# Reshaping a minibinder against an actinomycete glyoxalase

An arginine stands out at this site, a long, charged side chain on a helix rich in alanine. It belongs to the target, a glyoxalase from Actinomycetes, and the binder is a 74-residue miniprotein. All the structures and effects on binding here come from computation, not experiment.

Target sequence: MTAHAAHQPGQPPVPTVWPCLHCTHAPTVIDWLVTALGFVETARHTEGDSVVHAELLWPEGGGVMLGDHVRGDDDPHATPAGAAVSFLVTHDSDAVYARARAAGAEVVMELHDTDYGDHGFSVRDPEGNVWSVGQYRGQPTPTPTPGSAGPGSAGAGSAGVGPAGAGS

Starting binder: LKAANLKKKTIEEDDGKTYRLYLFKLPEDGIAVAQVVEIDPEGRVSGRFYPFELTDKTPEEYLEEALEKFKKEN

Predicted structure:
Amino acid sequence: MTAHAAHQPGQPPVPTVWPCLHCTHAPTVIDWLVTALGFVETARHTEGDSVVHAELLWPEGGGVMLGDHVRGDDDPHATPAGAAVSFLVTHDSDAVYARARAAGAEVVMELHDTDYGDHGFSVRDPEGNVWSVGQYRGQPTPTPTPGSAGPGSAGAGSAGVGPAGAGS
Amino acid sequence: LKAANLKKKTIEEDDGKTYRLYLFKLPEDGIAVAQVVEIDPEGRVSGRFYPFELTDKTPEEYLEEALEKFKKEN
């Protein structure tokens, strides 16, 4: 009855990179992430009426941290609420798209195929953050070659966090 | 959000695993989408989405089928 399976095959690893979102009303964003996209909330810490820290896992791997912007304008870690763009990977972007529409999510970009072989869409959360969802998993690490023009090379510093960021 | 299109179910198994099951219906497209989330005793999370054609199945029937598919694949 005690802990027999510390790690099971096929489970995603515990995330080691956690994007952090600053919210004006974190409970609304958390509820939306859970309902519209299917995140799992795993931690929530409050001080008074404010959510100062929350953790959500993407069940196919990865996670995000978020919380209310409770510090003053001089906080060096603060970013504007609603400014994030994130790319989520799923095995079935059609299914996630249907769920997001059933939940009434604001569609920024309809489900489509891209020139680089992705199949995805984008939605906007209640605070304006953009969540792109696709099936592209990044390229394997290649042997380095001089001057490559890979998917990310055309627009270094472009907006967006996915393969499509070069099109901004 | 449209709460009427969402059904939830939680199953706790004897081995300490928890399954959280969600069903969304999109009648205008004729689709139902289930999500299966597995949480192991250490709190690790995994999951998958399962689309279905919308039929006369009950929400419970969709979720049972989705859970069966998940267990076969994982």

That arginine is Arg99. The binder's second and third strands lie against its helix, while the fourth runs past target Pro59 and His91. Substitutions are always in the binder, and each variant is compared with the reference, the best design up to that point.

## 1. Leu6Tyr, Arg44Asn and Phe49Lys

With Leu6Tyr, Arg44Asn and Phe49Lys, the binder may well bind the target far less avidly, by prediction. In the reference, Leu6 only grazes target Thr35, Arg44 hydrogen-bonds to target His7, and Phe49 rests against target Trp58 and Val96. The variant cannot be placed reliably. A charge on that hydrophobic patch is a plausible cause, though not an isolated one.

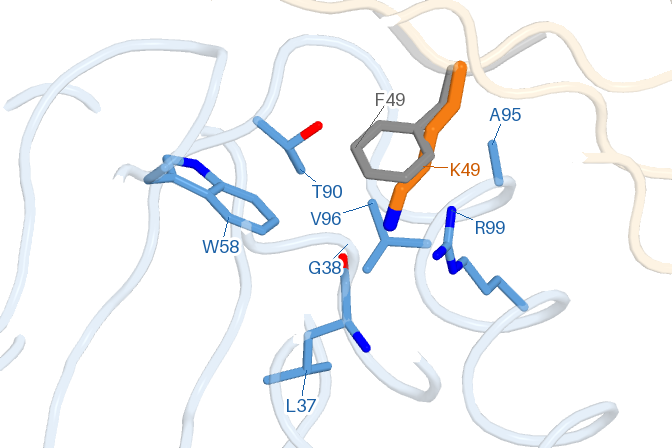
Phe49Lys near target Trp58, Val96 and Arg99, overlaid on the earlier pose, with the old side chain gray, the new one orange and target residues blue. Dashes in these pictures mark polar contacts in a single prediction; a bond that most other predictions lack is treated as absent in the text.

## 2. Asp29Thr and Asp40Glu

Binding is evaluated for Asp29Thr and Asp40Glu, which are predicted to hurt it. Asp29, in a loop, forms a salt bridge with target Arg101, and Asp40, on strand 3, hydrogen-bonds to target Gln11. Threonine gives up the charge, and glutamate moves the carboxylate farther out. Either could matter, but the new pose is too uncertain to say.

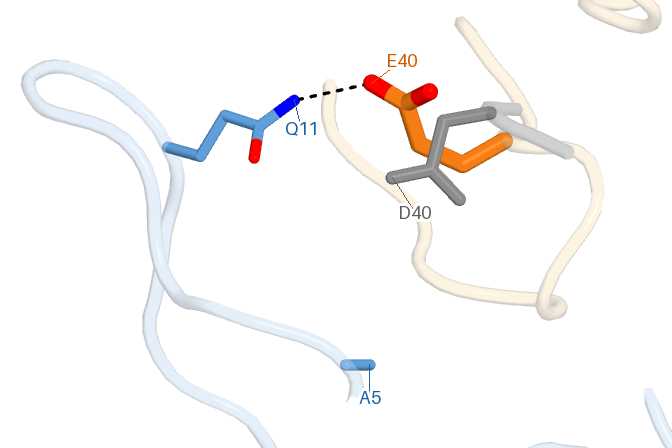
Asp40Glu with target Ala5 and Gln11.

## 3. Arg20Asn and Arg48Gln

After Arg20Asn and Arg48Gln, predicted binding is reduced. Arg20, on strand 2, had only a glancing contact with target Val40, and asparagine has nothing steady. Arg48, on strand 4, lay against target His91 and hydrogen-bonded to it, whereas glutamine hardly reaches it. That looks like the costlier loss.

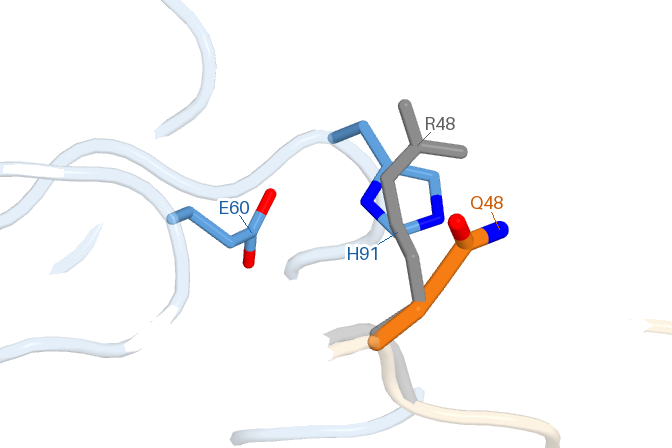
Arg48Gln with target Glu60 and His91.

## 4. Arg44Lys and Gly47Glu

Now, when it comes to Arg44Lys and Gly47Glu, modelled binding gets much worse. No trustworthy pose emerges. Lysine keeps the charge of Arg44, but not the guanidinium suited to bonding with target His7. Gly47 makes a backbone-to-backbone hydrogen bond with target Pro59, and I suspect so close an approach leaves little room for a side chain.

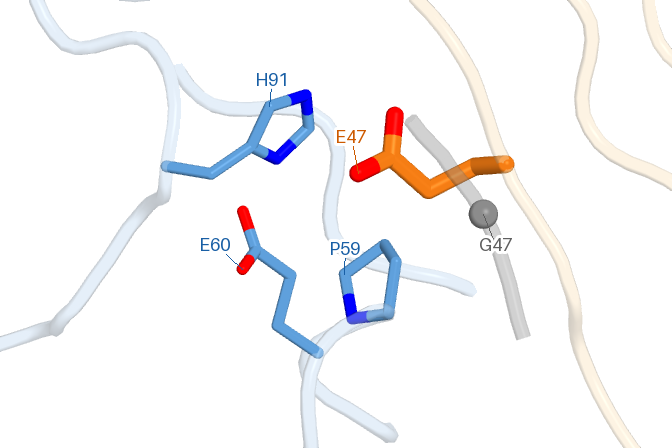
Gly47Glu with target Pro59, Glu60 and His91.

## 5. Leu26Gln, Ser46Leu and Gly47Ile

With Leu26Gln, Ser46Leu and Gly47Ile, the binder is expected to bind far less avidly. Leu26, on strand 2, covers target Ala98, Arg101 and Ala102, a surface that should suit a hydrocarbon better than an amide. Ser46 sits against target Gln11, and enlarging both it and Gly47 may crowd the approach to target Pro59. The model finds no convincing placement.

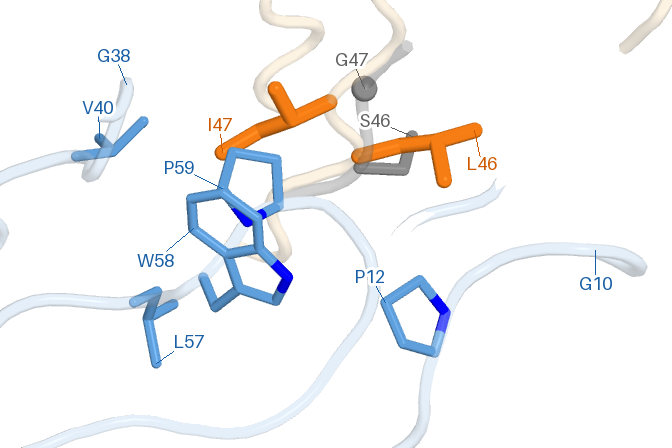
Ser46Leu and Gly47Ile, overlaid on the earlier pose, near target Pro12, Trp58 and Pro59.

## 6. Glu42Gln, Arg48His and Pro51Leu

Next come Glu42Gln, Arg48His and Pro51Leu, which help binding in the calculation. Loop position 42 makes no lasting contact either way, and His48 stays against target His91 without the hydrogen bond. Leu51, on strand 4, extends proline's contact with target Ala95 to Asp94. Binder Val33 also gains target Ala98, and binder Lys2 forms a backbone hydrogen bond with target Ala103. Fuller coverage of the helix is my likeliest explanation. All three substitutions enter the reference.

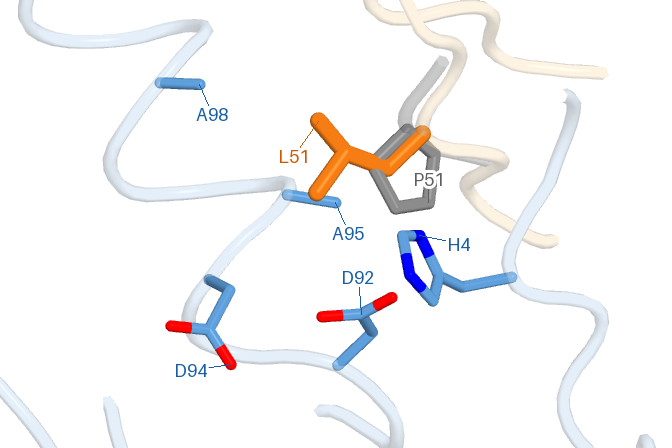
Pro51Leu with target Asp94, Ala95 and Ala98.

## 7. Phe52Val and Glu65Leu

Binding after Phe52Val and Glu65Leu is predicted to be sharply reduced. Neither Phe52, on strand 4, nor Glu65, in the binder's helix, touches the target consistently, yet the pose becomes unreliable. The contacts do not explain this; the binder's own fold may be disturbed.

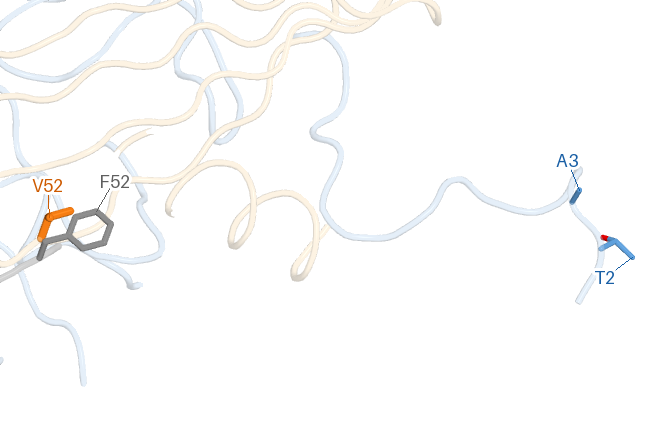
Phe52Val with target Thr2 and Ala3.

## 8. Phe49Ile and Glu65Ser

As for Phe49Ile and Glu65Ser, computed binding gets worse. Position 65 remains off the interface. Ile49 touches target Ala95 in place of Trp58 and Val96, and binder Lys2 loses its backbone bond. A branched side chain seems a poor stand-in for a flat ring here.

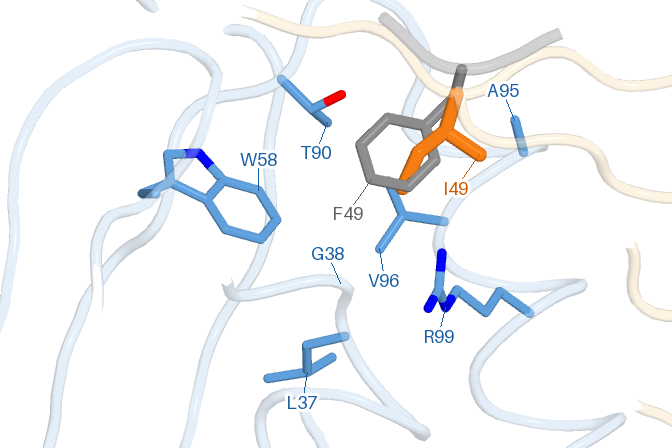
Phe49Ile with target Trp58, Ala95 and Val96.

## 9. Lys25Leu and Phe49Trp

With Lys25Leu and Phe49Trp, the model suggests the binder may well bind less avidly. Position 25 loses its faint touch on target Ala102. Trp49 leaves target Trp58 but spreads over Leu37, Gly38, His91, Ala95, Val96 and Arg99, with a backbone hydrogen bond to His91. Binder Arg44 gains a bond to the backbone of target Pro12.

However, binder Leu1 loses target Trp32, Leu26 loses target Arg101, and the Lys2 bond goes. The bulky indole may win local contact by displacing the rest of the binder.

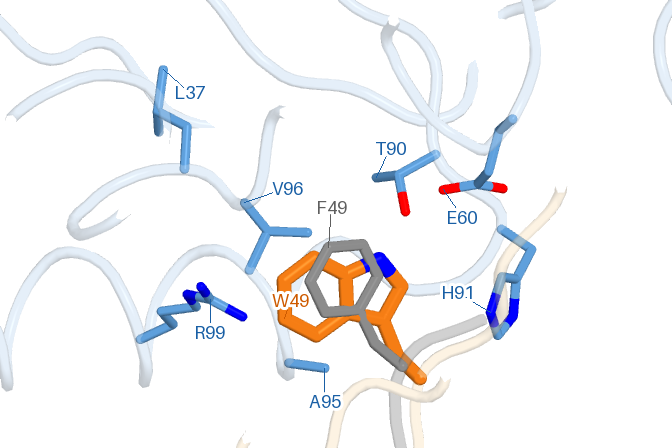
Phe49Trp with target Leu37, His91, Val96 and Arg99.

## 10. Phe24Asp, Leu51Lys and Glu53Gly

Binding is evaluated for Phe24Asp, Leu51Lys and Glu53Gly, which together neither help nor hurt it appreciably in the prediction. On strand 2, Asp24 keeps target Ala102 but gives up phenylalanine's contacts with Thr35 and Arg99. Lys51 retains leucine's contacts and adds a salt bridge to target Asp94, while position 53 stays clear. Binder Phe49 also trades target Trp58 for Ala95. Gains and losses may cancel, and the reference stands.

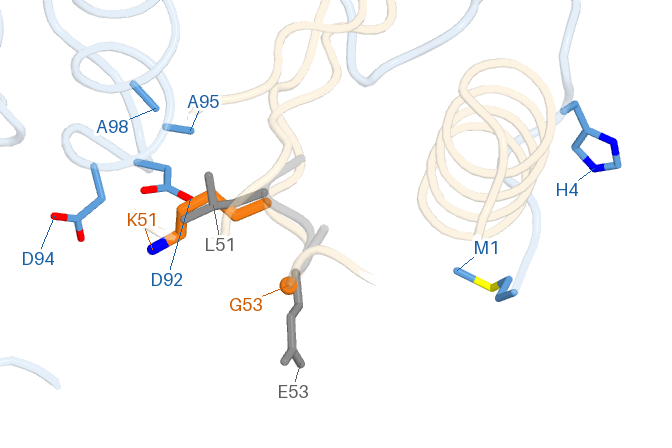
Leu51Lys and Glu53Gly with target Asp92, Asp94 and Ala95.

## 11. Val45Ile and Phe49His

Following Val45Ile and Phe49His, predicted binding is improved. Ile45, on strand 4, touches target Val40 as well as Leu57 and Pro59, so its extra carbon appears to fill out a hydrophobic patch. His49 gives up target Trp58, keeps Val96 and hydrogen-bonds to Arg99, as a compact ring with an acceptor nitrogen can. Binder Arg44 also bonds to the backbone of target Pro12. The credit cannot be divided, and both substitutions are carried forward.

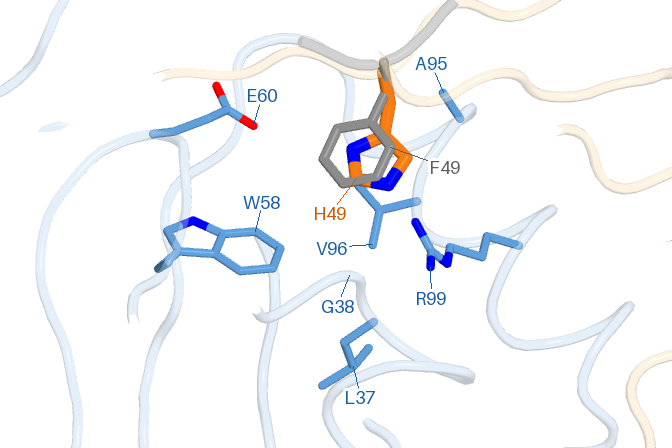
Phe49His with target Trp58, Val96 and Arg99.

## 12. Arg44Lys, Ile45Met and Ser46Arg

When it comes to Arg44Lys, Ile45Met and Ser46Arg, modelled binding gets worse. Met45 keeps isoleucine's partners. Lys44 touches target Pro12 but lacks arginine's hydrogen bond and its contacts with Gln11 and Val14. Arg46 leaves target Gln11 and merely brushes Pro59, and binder Asp40 loses its bond to Gln11 too. The hold on the target's N-terminal loop seems to loosen.

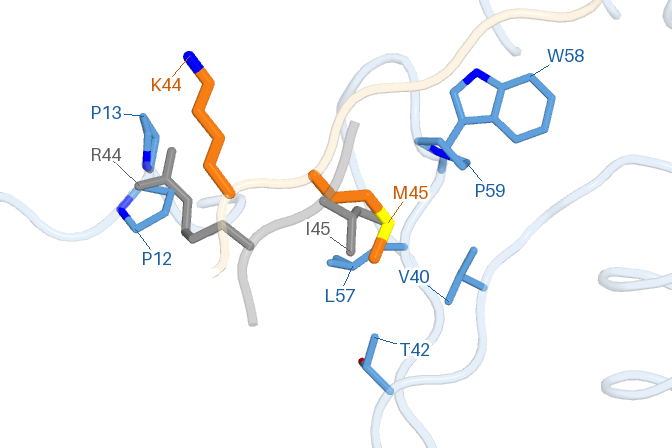
Ile45Met and Arg44Lys with target Pro12, Val40, Leu57 and Pro59.

## 13. Leu1Met, Phe24Ile and Leu51Val

With Leu1Met, Phe24Ile and Leu51Val, the binder is predicted to bind much less avidly. Met1 preserves the contacts with target Thr35 and Ala103, but Ile24 loses target Ala102 and Val51 loses target Asp94. Binder Leu26 and Val33 also shed contacts along that helix. Smaller, β-branched side chains may leave it poorly covered, although the earlier Asp24 variant warns against blaming size at 24 alone.

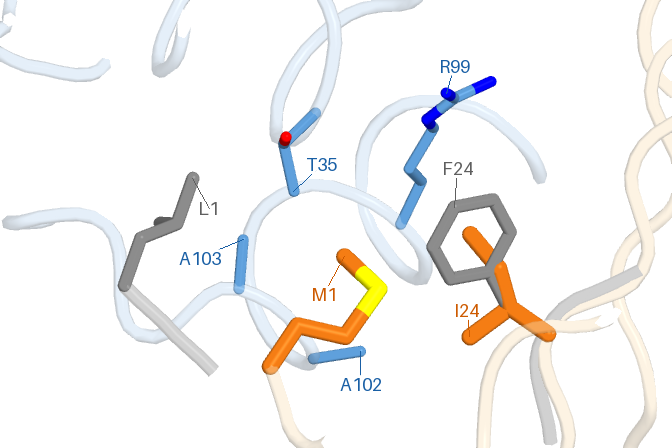
Leu1Met and Phe24Ile with target Thr35, Arg99, Ala102 and Ala103, the old binder overlaid on the new pose.

## 14. Ile31Val and His48Arg

The calculation turns to Ile31Val and His48Arg, which are predicted to help binding. Position 31, on strand 3, only skims target Ala98 with either residue. Arg48 keeps histidine's contact with target His91 and restores the hydrogen bond. That probably accounts for the gain, and suggests variant 6 advanced despite its histidine. Both substitutions join the reference.

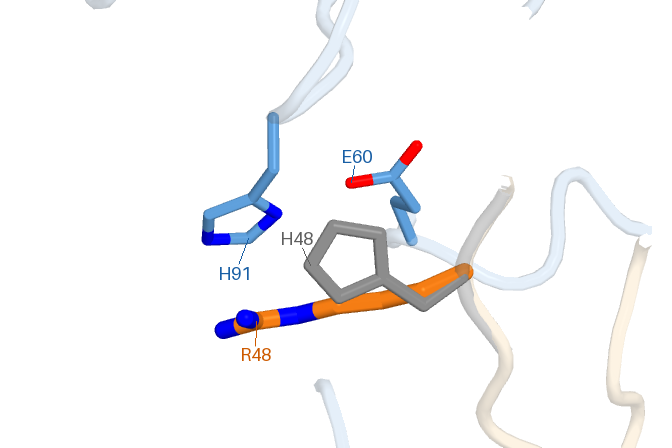
His48Arg with target Glu60 and His91.

## 15. Val33Glu, Arg44Tyr and Gly47Leu

After Val33Glu, Arg44Tyr and Gly47Leu, expected binding is greatly reduced. The complex has no dependable pose. Glutamate puts a charge where Val33 nestles against target Ala95, Ala98 and Arg99, and tyrosine replaces the arginine bonded to target Pro12. Leucine again adds bulk at the backbone contact with target Pro59. Any of these could be responsible.

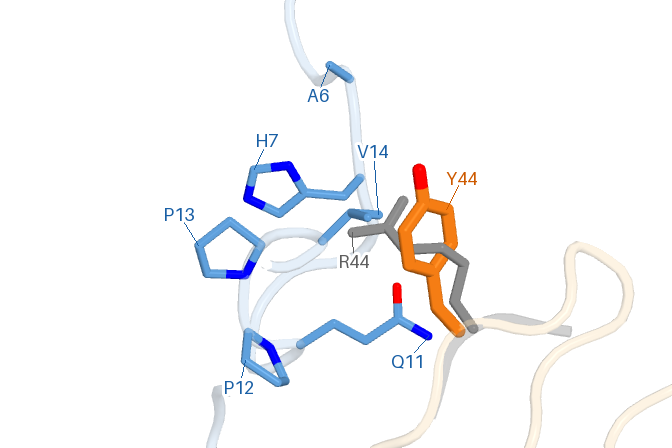
Arg44Tyr, overlaid on the earlier pose, near target Gln11, Pro12 and Val14.

## 16. Phe24Met, Gln35Phe and His49Lys

For Phe24Met, Gln35Phe and His49Lys, computed binding gets far worse. Gln35, on strand 3, had hydrogen-bonded to target Arg99 and the backbone of Gly38, which phenylalanine cannot do; His49 had also bonded to Arg99. The binder now sits differently, with Met24 on target Pro59, Phe35 on target Val40, Leu57 and Pro59, and Lys49 on target Pro12. Losing the partners of Arg99 may remove what held it in register.

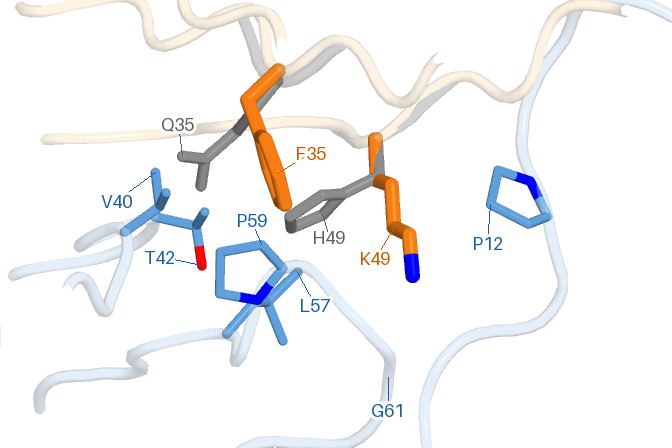
His49Lys and Gln35Phe with target Pro12, Val40, Leu57 and Pro59, the old binder overlaid on the new pose.

## 17. Ala3Leu and Ser46Phe

With Ala3Leu and Ser46Phe, the binder may well bind less avidly, according to the model. Leu3 newly reaches target Thr35 and Ala103, and Phe46 leaves target Gln11 for Pro12 and Glu60. Binder Arg48 gains a salt bridge to target Glu60 but comes near the like charge of target Arg137. Binder Asp40 loses its bond to target Gln11, and Phe24 and Gln35 each lose contact area. The new interactions apparently do not repay these costs.

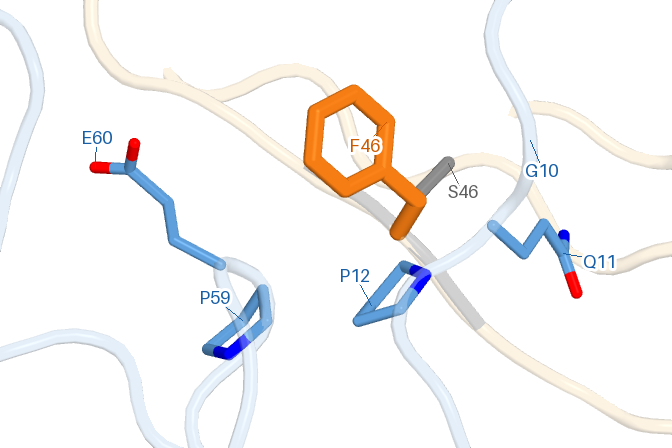
Ser46Phe with target Gln11, Pro12 and Glu60.

## What this target wants

The best design is variant 14, with a confidently modelled interface and predicted binding far better than at the start. It carries Ile31Val, Glu42Gln, Val45Ile, Phe49His and Pro51Leu, with position 48 back to arginine.

Final binder: LKAANLKKKTIEEDDGKTYRLYLFKLPEDGVAVAQVVEIDPQGRISGRHYLFELTDKTPEEYLEEALEKFKKEN

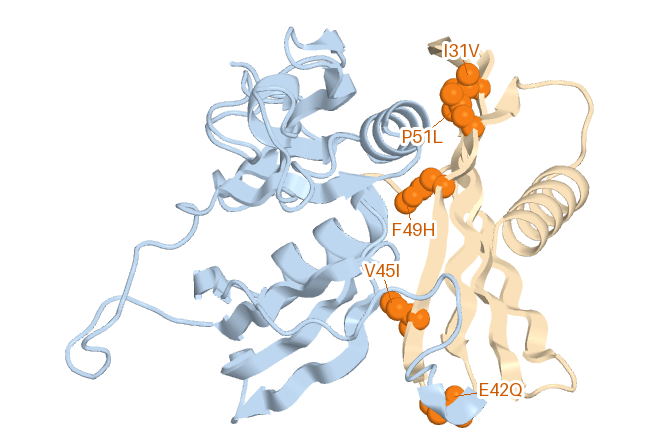
The final complex, with the target pale blue, the binder pale orange and side chains that differ from the start as orange spheres.

Since substitutions came in groups, individual preferences are inferences. The predictions favor hydrophobic cover over the target's helices from binder Leu1, Phe24, Leu26, Val33 and Leu51, with Ile45 on target Val40, Leu57 and Pro59. Aspartate at 24 with lysine at 51 is tolerated.

They also favor well-placed polar partners: binder Gln35 and His49 for target Arg99, Asp29 for target Arg101, Asp40 for target Gln11, Arg44 for the backbone of target Pro12, and Arg48 for target His91.

Binder positions 46 and 47 seem best kept small, above all Gly47, where every replacement came with the loss of a reliable pose. The predictions likewise discourage replacing Arg44, putting lysine, isoleucine or tryptophan at 49, and assuming that residues off the interface are free to change. Added bulk appears to pay only when the surrounding contacts survive it.